A glutamate on a strand of the target, a cupin domain-containing protein from Streptomyces, makes hydrogen bonds with several CDR3 residues of the starting nanobody. The site also takes in a neighboring proline, a helical patch and a glycine-rich tail.

Target sequence: MHINKNDAPATVETPGYTGKWAELGDMHYAFETCADGYSMDDLLTAFPDRACPVEHWGYLFRGEVRVEYSDGSEEFLKAGDAFYIKPGHRPYMTAETELLQLTRVADHHHLVKTFTEAGLLGGGEPAQA

Starting nanobody: QVQLQESGGGLVQPGGSLRLSCAASGFTFSKNAMYWVRQAPEKGLEWVSTISADGTHTYYKESVKGRFTVSRDNAKNTLYLQMNSLKPEDAAQYYCATTIQNSDNNWRYYRGQGTQVTVSS

Modelled complex:
Amino acid sequence: MHINKNDAPATVETPGYTGKWAELGDMHYAFETCADGYSMDDLLTAFPDRACPVEHWGYLFRGEVRVEYSDGSEEFLKAGDAFYIKPGHRPYMTAETELLQLTRVADHHHLVKTFTEAGLLGGGEPAQA
Amino acid sequence: QVQLQESGGGLVQPGGSLRLSCAASGFTFSKNAMYWVRQAPEKGLEWVSTISADGTHTYYKESVKGRFTVSRDNAKNTLYLQMNSLKPEDAAQYYCATTIQNSDNNWRYYRGQGTQVTVSS
């Protein structure tokens, strides 16, 4: 089972973010492009610690990311890094960044549901022409 | 079709105030979070503020907290940004924006033409 990012069944665009998403087995694959200065600060306020409560795996194709953890530690990712990001994190893009991020499907659905219920992720339809 | 039209920009002195408006049409405004973003010369697009669909949650870039207030009137399909204590670094083209779920598996970003904010002594 495989997919090219250009064939991903889902496309998500928000300010400073483009994601192409697919589910392969029990894993959500997100091919992401993020603007310099992108963060999830608005979305993560939907969680008690203002931190993402799920874990991620991935690979950084280009760019730079500073990851803050709720335990007070930090991690710095750069192009060419494979990564594991534990729960309780806040990412900050410090350059224009392109990455592949993997999340368990159940965890991904939890994130999207939480953001949607908080009114932070769009859910309306365009008016018919 | 989705239309977003900003207004209320202008020239203001440091410490002054402006109120931006964004008229929205072509989608269900009350079901979508709205964003303010800005772009200064030689800079990338910068997120400024988010307001939830029902207007009960507001979020701000750290550098504007306490100075800017986002609000919306869902009955008038209008988004607002009250900008107080303006600084030279706030000078930019300001855009309202939203992400709309067109159908299954597609969320598309829409942005208006923008309105210019200039801050000079």

All structures and effects on binding described here are computed, and none is measured in the laboratory. Numbering runs sequentially along each chain, not by an antibody scheme. Every swap is in the binder, and each mutant is compared with its parent, the best design up to that point.

The first mutant changes N to G at position 105 and W to Q at position 107, both in CDR3. N105 rests against target A10 and W107 against V12, and their backbones pair with the target strand at T11 and, for W107, E13. The predicted effect is negative. No reliable bound structure emerges, so a loosened strand pairing is only a possible cause.

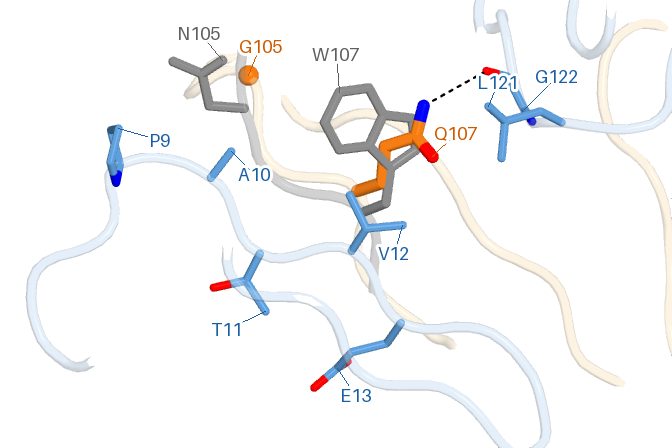
N to G at position 105 and W to Q at position 107 near target A10 to E13, with old side chains gray, new ones orange and target residues blue. These views use one predicted model apiece and draw its polar contacts as dashes; a bond that most other predictions lack is treated as absent in the text.

Q to T at position 101 replaces a CDR3 glutamine that brushes the target tail from G122 to P126. Predicted binding is weaker. The mutant cannot be placed with confidence, and such light contacts do not explain the loss.

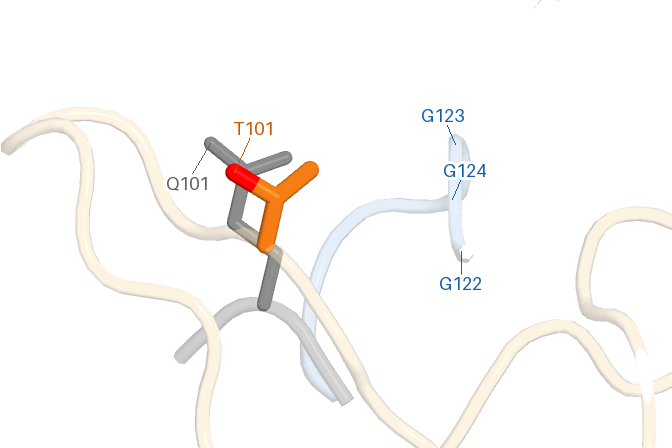
Q to T at position 101, beside target G122, G123 and G124.

F to Y at position 27, in CDR1, comes with N to Y at position 102, in CDR3. F27 grazes target E125 to A127, and N102 just reaches P126. The pair is predicted to be harmful. The complex is uncertain, and neither tyrosine can be singled out.

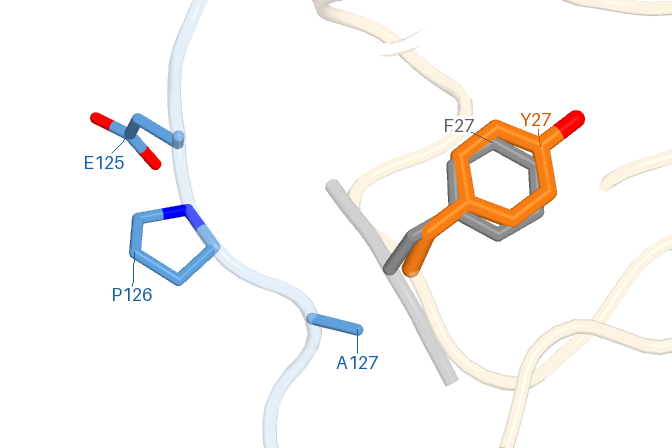
F to Y at position 27, beside target E125, P126 and A127.

Another CDR3 mutant combines Q to L at position 101 with N to S at position 106. The old residues make only glancing contact, Q101 with the target tail and N106 with target T11. Predicted binding is far stronger, and this mutant becomes the parent. S106 lies against T11 and hydrogen bonds to its backbone, while L101 still only skims the tail. Binder N105 loses its strand contacts, and binder K31 leaves target G124. The short serine may fit closer to the strand than asparagine does, although the contributions of the two swaps are not separated.

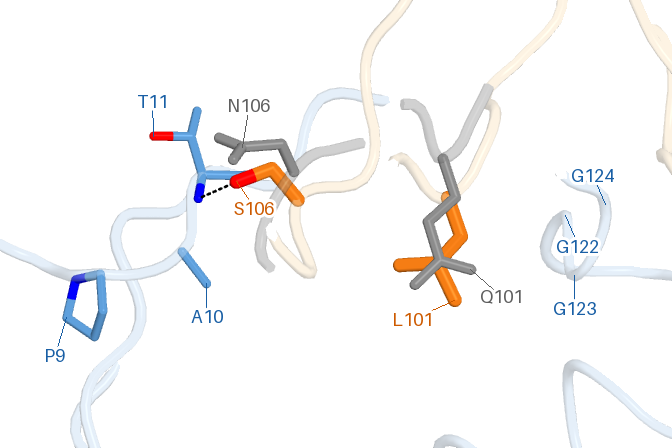
Q to L at position 101 and N to S at position 106, with target P9 to T11 and G122 to G124.

S to T at position 52, in CDR2, accompanies W to R at position 107. S52 lightly touches target A118 to L120. In this parent, W107 contacts target V12, W21, V112 and L121 and hydrogen bonds to the G122 backbone. The predicted effect is negative. R107 keeps the strand pairing and the V12 and L121 contacts, and bonds to the L121 backbone, but it misses W21 and V112. A charged side chain may suit this hydrophobic cluster poorly. However, binder A53, next to T52, also loses its hold on target G119, so either swap could be responsible.

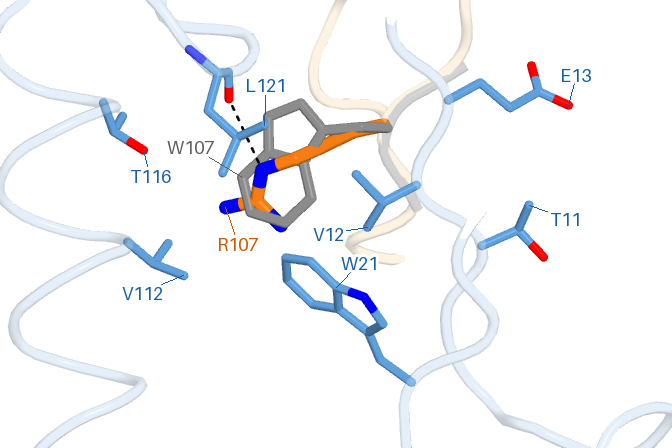
W to R at position 107, among target V12, W21, V112 and L121.

In CDR1, A to V at position 33 joins Y to N at position 35. A33 sits against target L120, and Y35 against target P15. Together the swaps are predicted to be very harmful, and no dependable complex results. Removing an aromatic ring from the proline is a plausible cause, though the branched valine may contribute.

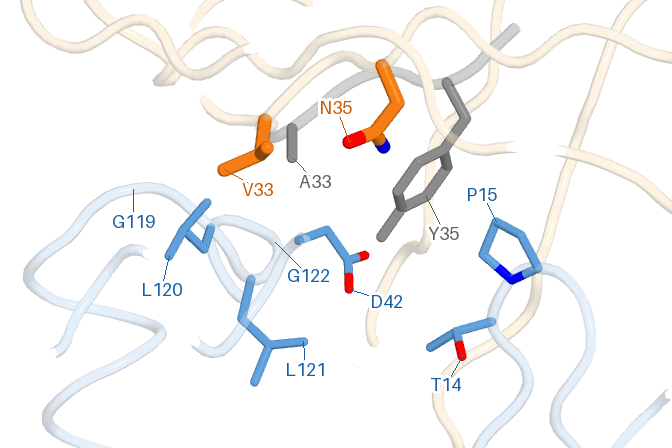
A to V at position 33 and Y to N at position 35, near target P15, D42 and L120.

S to F at position 52 is paired with T to N at position 99, in CDR3. S52 skirts target A118 to L120, while T99 hydrogen bonds to the backbone of target E13 and touches T14. Predicted binding is much weaker, with no trustworthy placement. The phenylalanine may crowd the tail, or the asparagine may fail to reproduce threonine's fit against the strand.

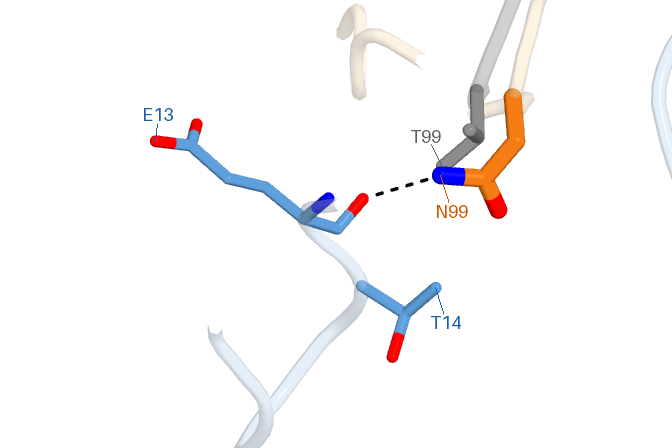
T to N at position 99, beside target E13 and T14.

A to F at position 33 and Y to R at position 59 replace the alanine on target L120 and a CDR2 tyrosine lying across target D42 and T45. The combination is predicted to be harmless but brings no gain, so the parent stays. F33 contacts target G119 and L120 and forms a backbone hydrogen bond with G119, while R59 touches D41 and makes a salt bridge with D42. Losses elsewhere may offset these gains, as binder V37 leaves target P15 and binder A53 leaves G119.

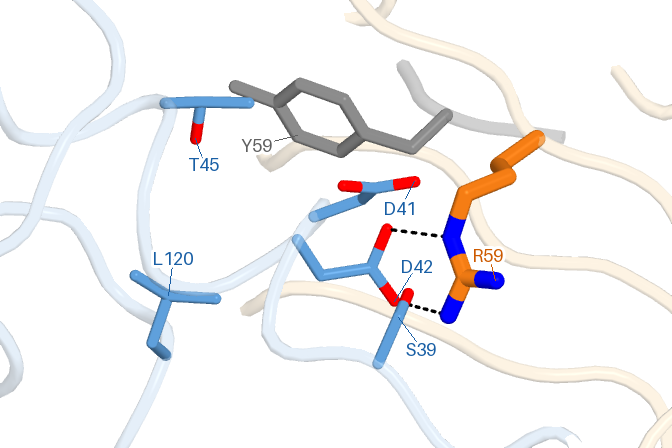
Y to R at position 59, near target D41, D42 and T45.

T to N at position 99 returns, now with W to Y at position 107. T99 holds the target strand at E13 and T14, and W107 pairs with that strand while reaching into the hydrophobic cluster. The predicted effect is strongly negative, and the binding mode is unresolved. Both mutants carrying N99 fare badly, which casts suspicion on it without isolating it.

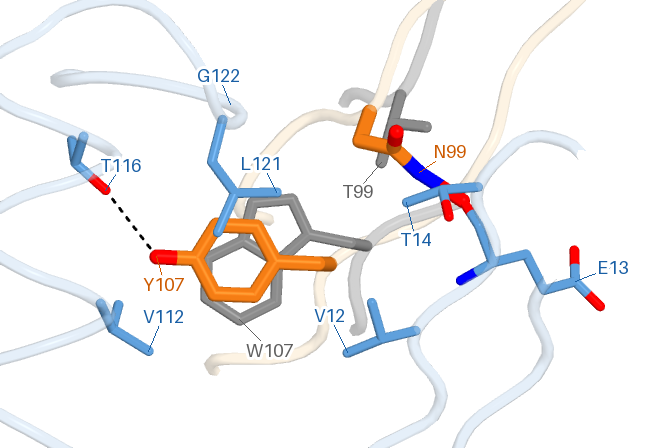
T to N at position 99 and W to Y at position 107, with target V12 to T14, V112 and L121.

A to P at position 33 alone alters the CDR1 alanine that meets target L120. The swap is predicted to be helpful and is carried forward. P33 spreads its contact over target G119, L120 and L121, and binder K31 gains a backbone hydrogen bond with target G123. The compact nonpolar ring probably suits the two leucines, and it may also steady the loop.

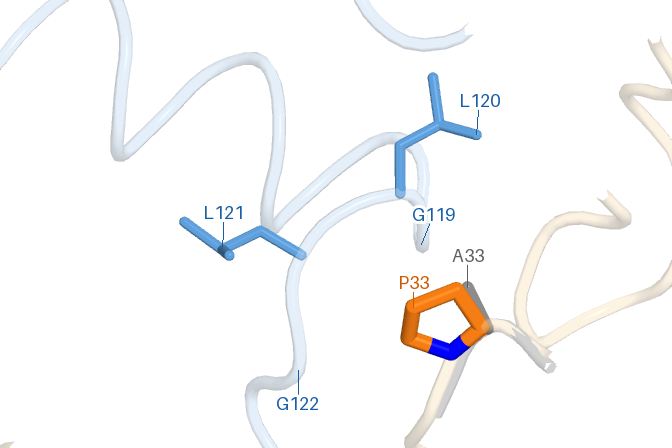
A to P at position 33, beside target G119 to G122.

On this parent, W to Y at position 107 is combined with Y to L at position 109. Besides pairing with the strand, W107 contacts target V12, V112, L121 and G122. Y109 lies along target E13, T14 and P15, with a backbone hydrogen bond to E13. Predicted binding is stronger, and both swaps enter the parent. Y107 retains the strand pairing and the V12 and L121 contacts, and L109 keeps the same partners as Y109. The full reach of tryptophan thus appears dispensable here, but these contacts do not explain the gain.

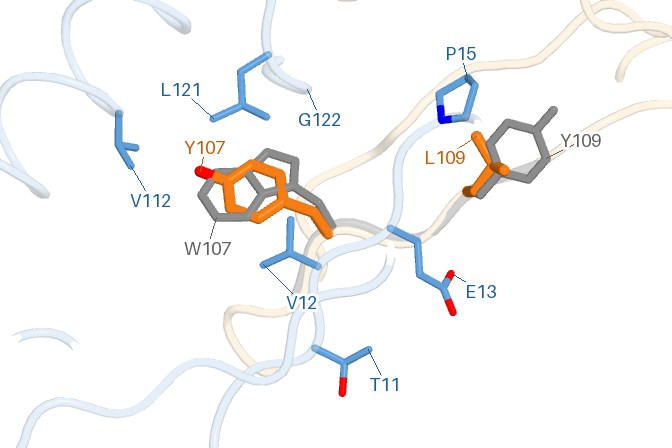
W to Y at position 107 and Y to L at position 109, near target V12, E13, P15 and L121.

L to Y at position 109 reverses one of those swaps, removing the leucine that lines target E13 to P15. The predicted effect is negative, so leucine is preferred when position 107 is tyrosine. Y109 touches the same target residues, but neighboring binder R108 loses its salt bridge with E13. The smaller leucine may leave room for that charge pair to form.

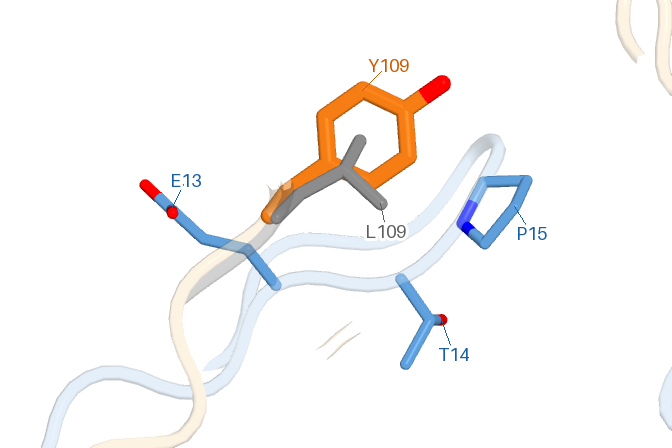
L to Y at position 109, along target E13, T14 and P15.

T to E at position 99 replaces the threonine that bonds to the target E13 backbone and rests on T14. This single swap is predicted to be very harmful. The binder shifts, with E99 now touching target W21 and hydrogen bonding to target H108, while binder R108 loses its contacts with T11 and E13. As the asparagine mutants also suggest, this spot seems to need threonine's short reach and hydroxyl group.

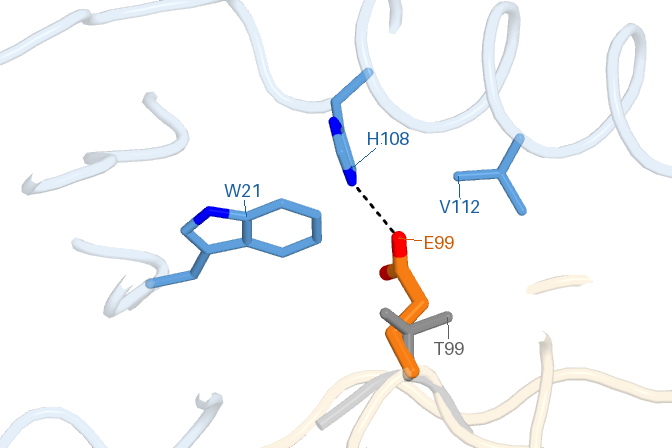
T to E at position 99, with the old binder laid onto the new pose near target W21, H108 and V112.

T to E at position 99 is then joined by L to F at position 101. T99 grips the target strand, whereas L101 only grazes target G122, E125 and P126. Predicted binding is again far weaker, this time without a credible complex. The glutamate could account for the loss, and the phenylalanine does not rescue it.

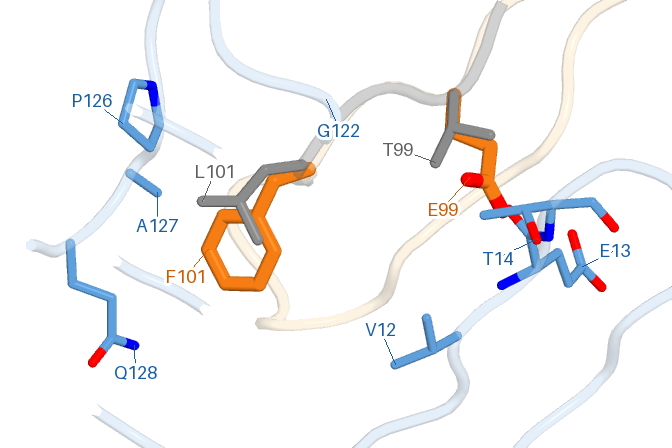
T to E at position 99 and L to F at position 101, laid onto the parent's pose near target E13, T14, G122 and P126.

S to W at position 103 and D to F at position 104 change two polar CDR3 residues. S103 has no consistent target partner, and D104 scarcely reaches target P9. The predicted effect is strongly negative, and no reliable arrangement is found. The old contacts offer no explanation, though two bulky aromatics might alter the shape of the loop.

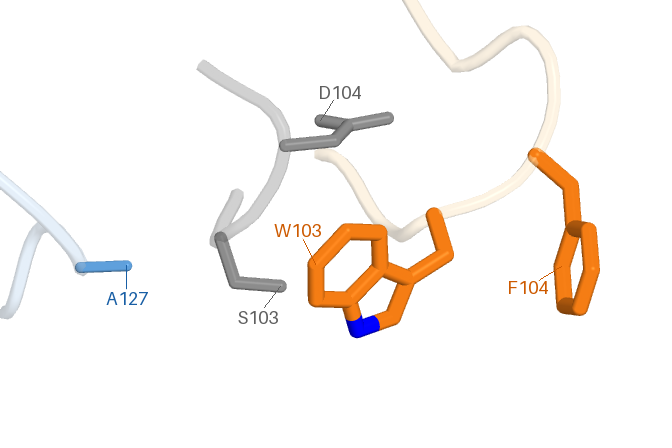
S to W at position 103 and D to F at position 104, laid onto the parent's pose near target A127.

The best design overall carries A to P at position 33, Q to L at position 101, N to S at position 106, W to Y at position 107 and Y to L at position 109. Its predicted binding is far stronger than that of the starting nanobody, and its interface is modelled with confidence.

Best design: QVQLQESGGGLVQPGGSLRLSCAASGFTFSKNPMYWVRQAPEKGLEWVSTISADGTHTYYKESVKGRFTVSRDNAKNTLYLQMNSLKPEDAAQYYCATTILNSDNSYRLYRGQGTQVTVSS

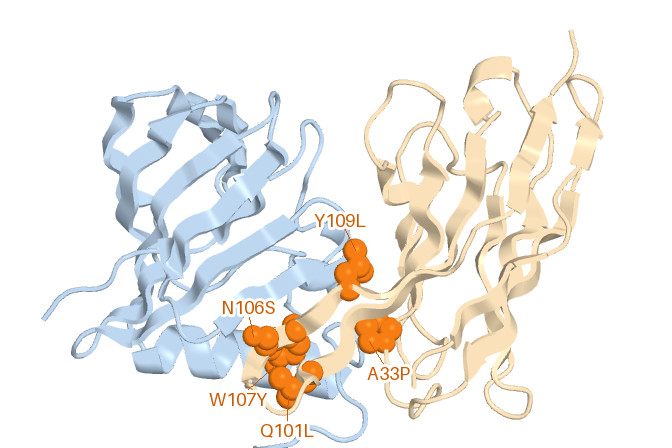
The whole final complex, with the target pale blue, the binder pale orange and the side chains that differ from the start as orange spheres.

The predictions favor a binder whose CDR3 pairs with the target strand from T11 to T14. That means small hydroxyl side chains at positions 99 and 106, an aromatic at 107 against target V12 and L121, and arginine at 108 for the salt bridge with E13. Leucine is preferred to tyrosine at 109. Proline at 33 and the backbone of binder A53 hold the target tail at G119 to L121. Binder Y35, V37 and W47 give target P15 a hydrophobic seat, while binder T50 hydrogen bonds to target D42 and binder Y59 covers D42 and T45. The predictions disfavor glutamate, and probably asparagine, at 99, as well as threonine at 101. On the weaker evidence of paired swaps, they also argue against glutamine or arginine at 107, loss of the ring at 35, and large aromatics at 103 and 104.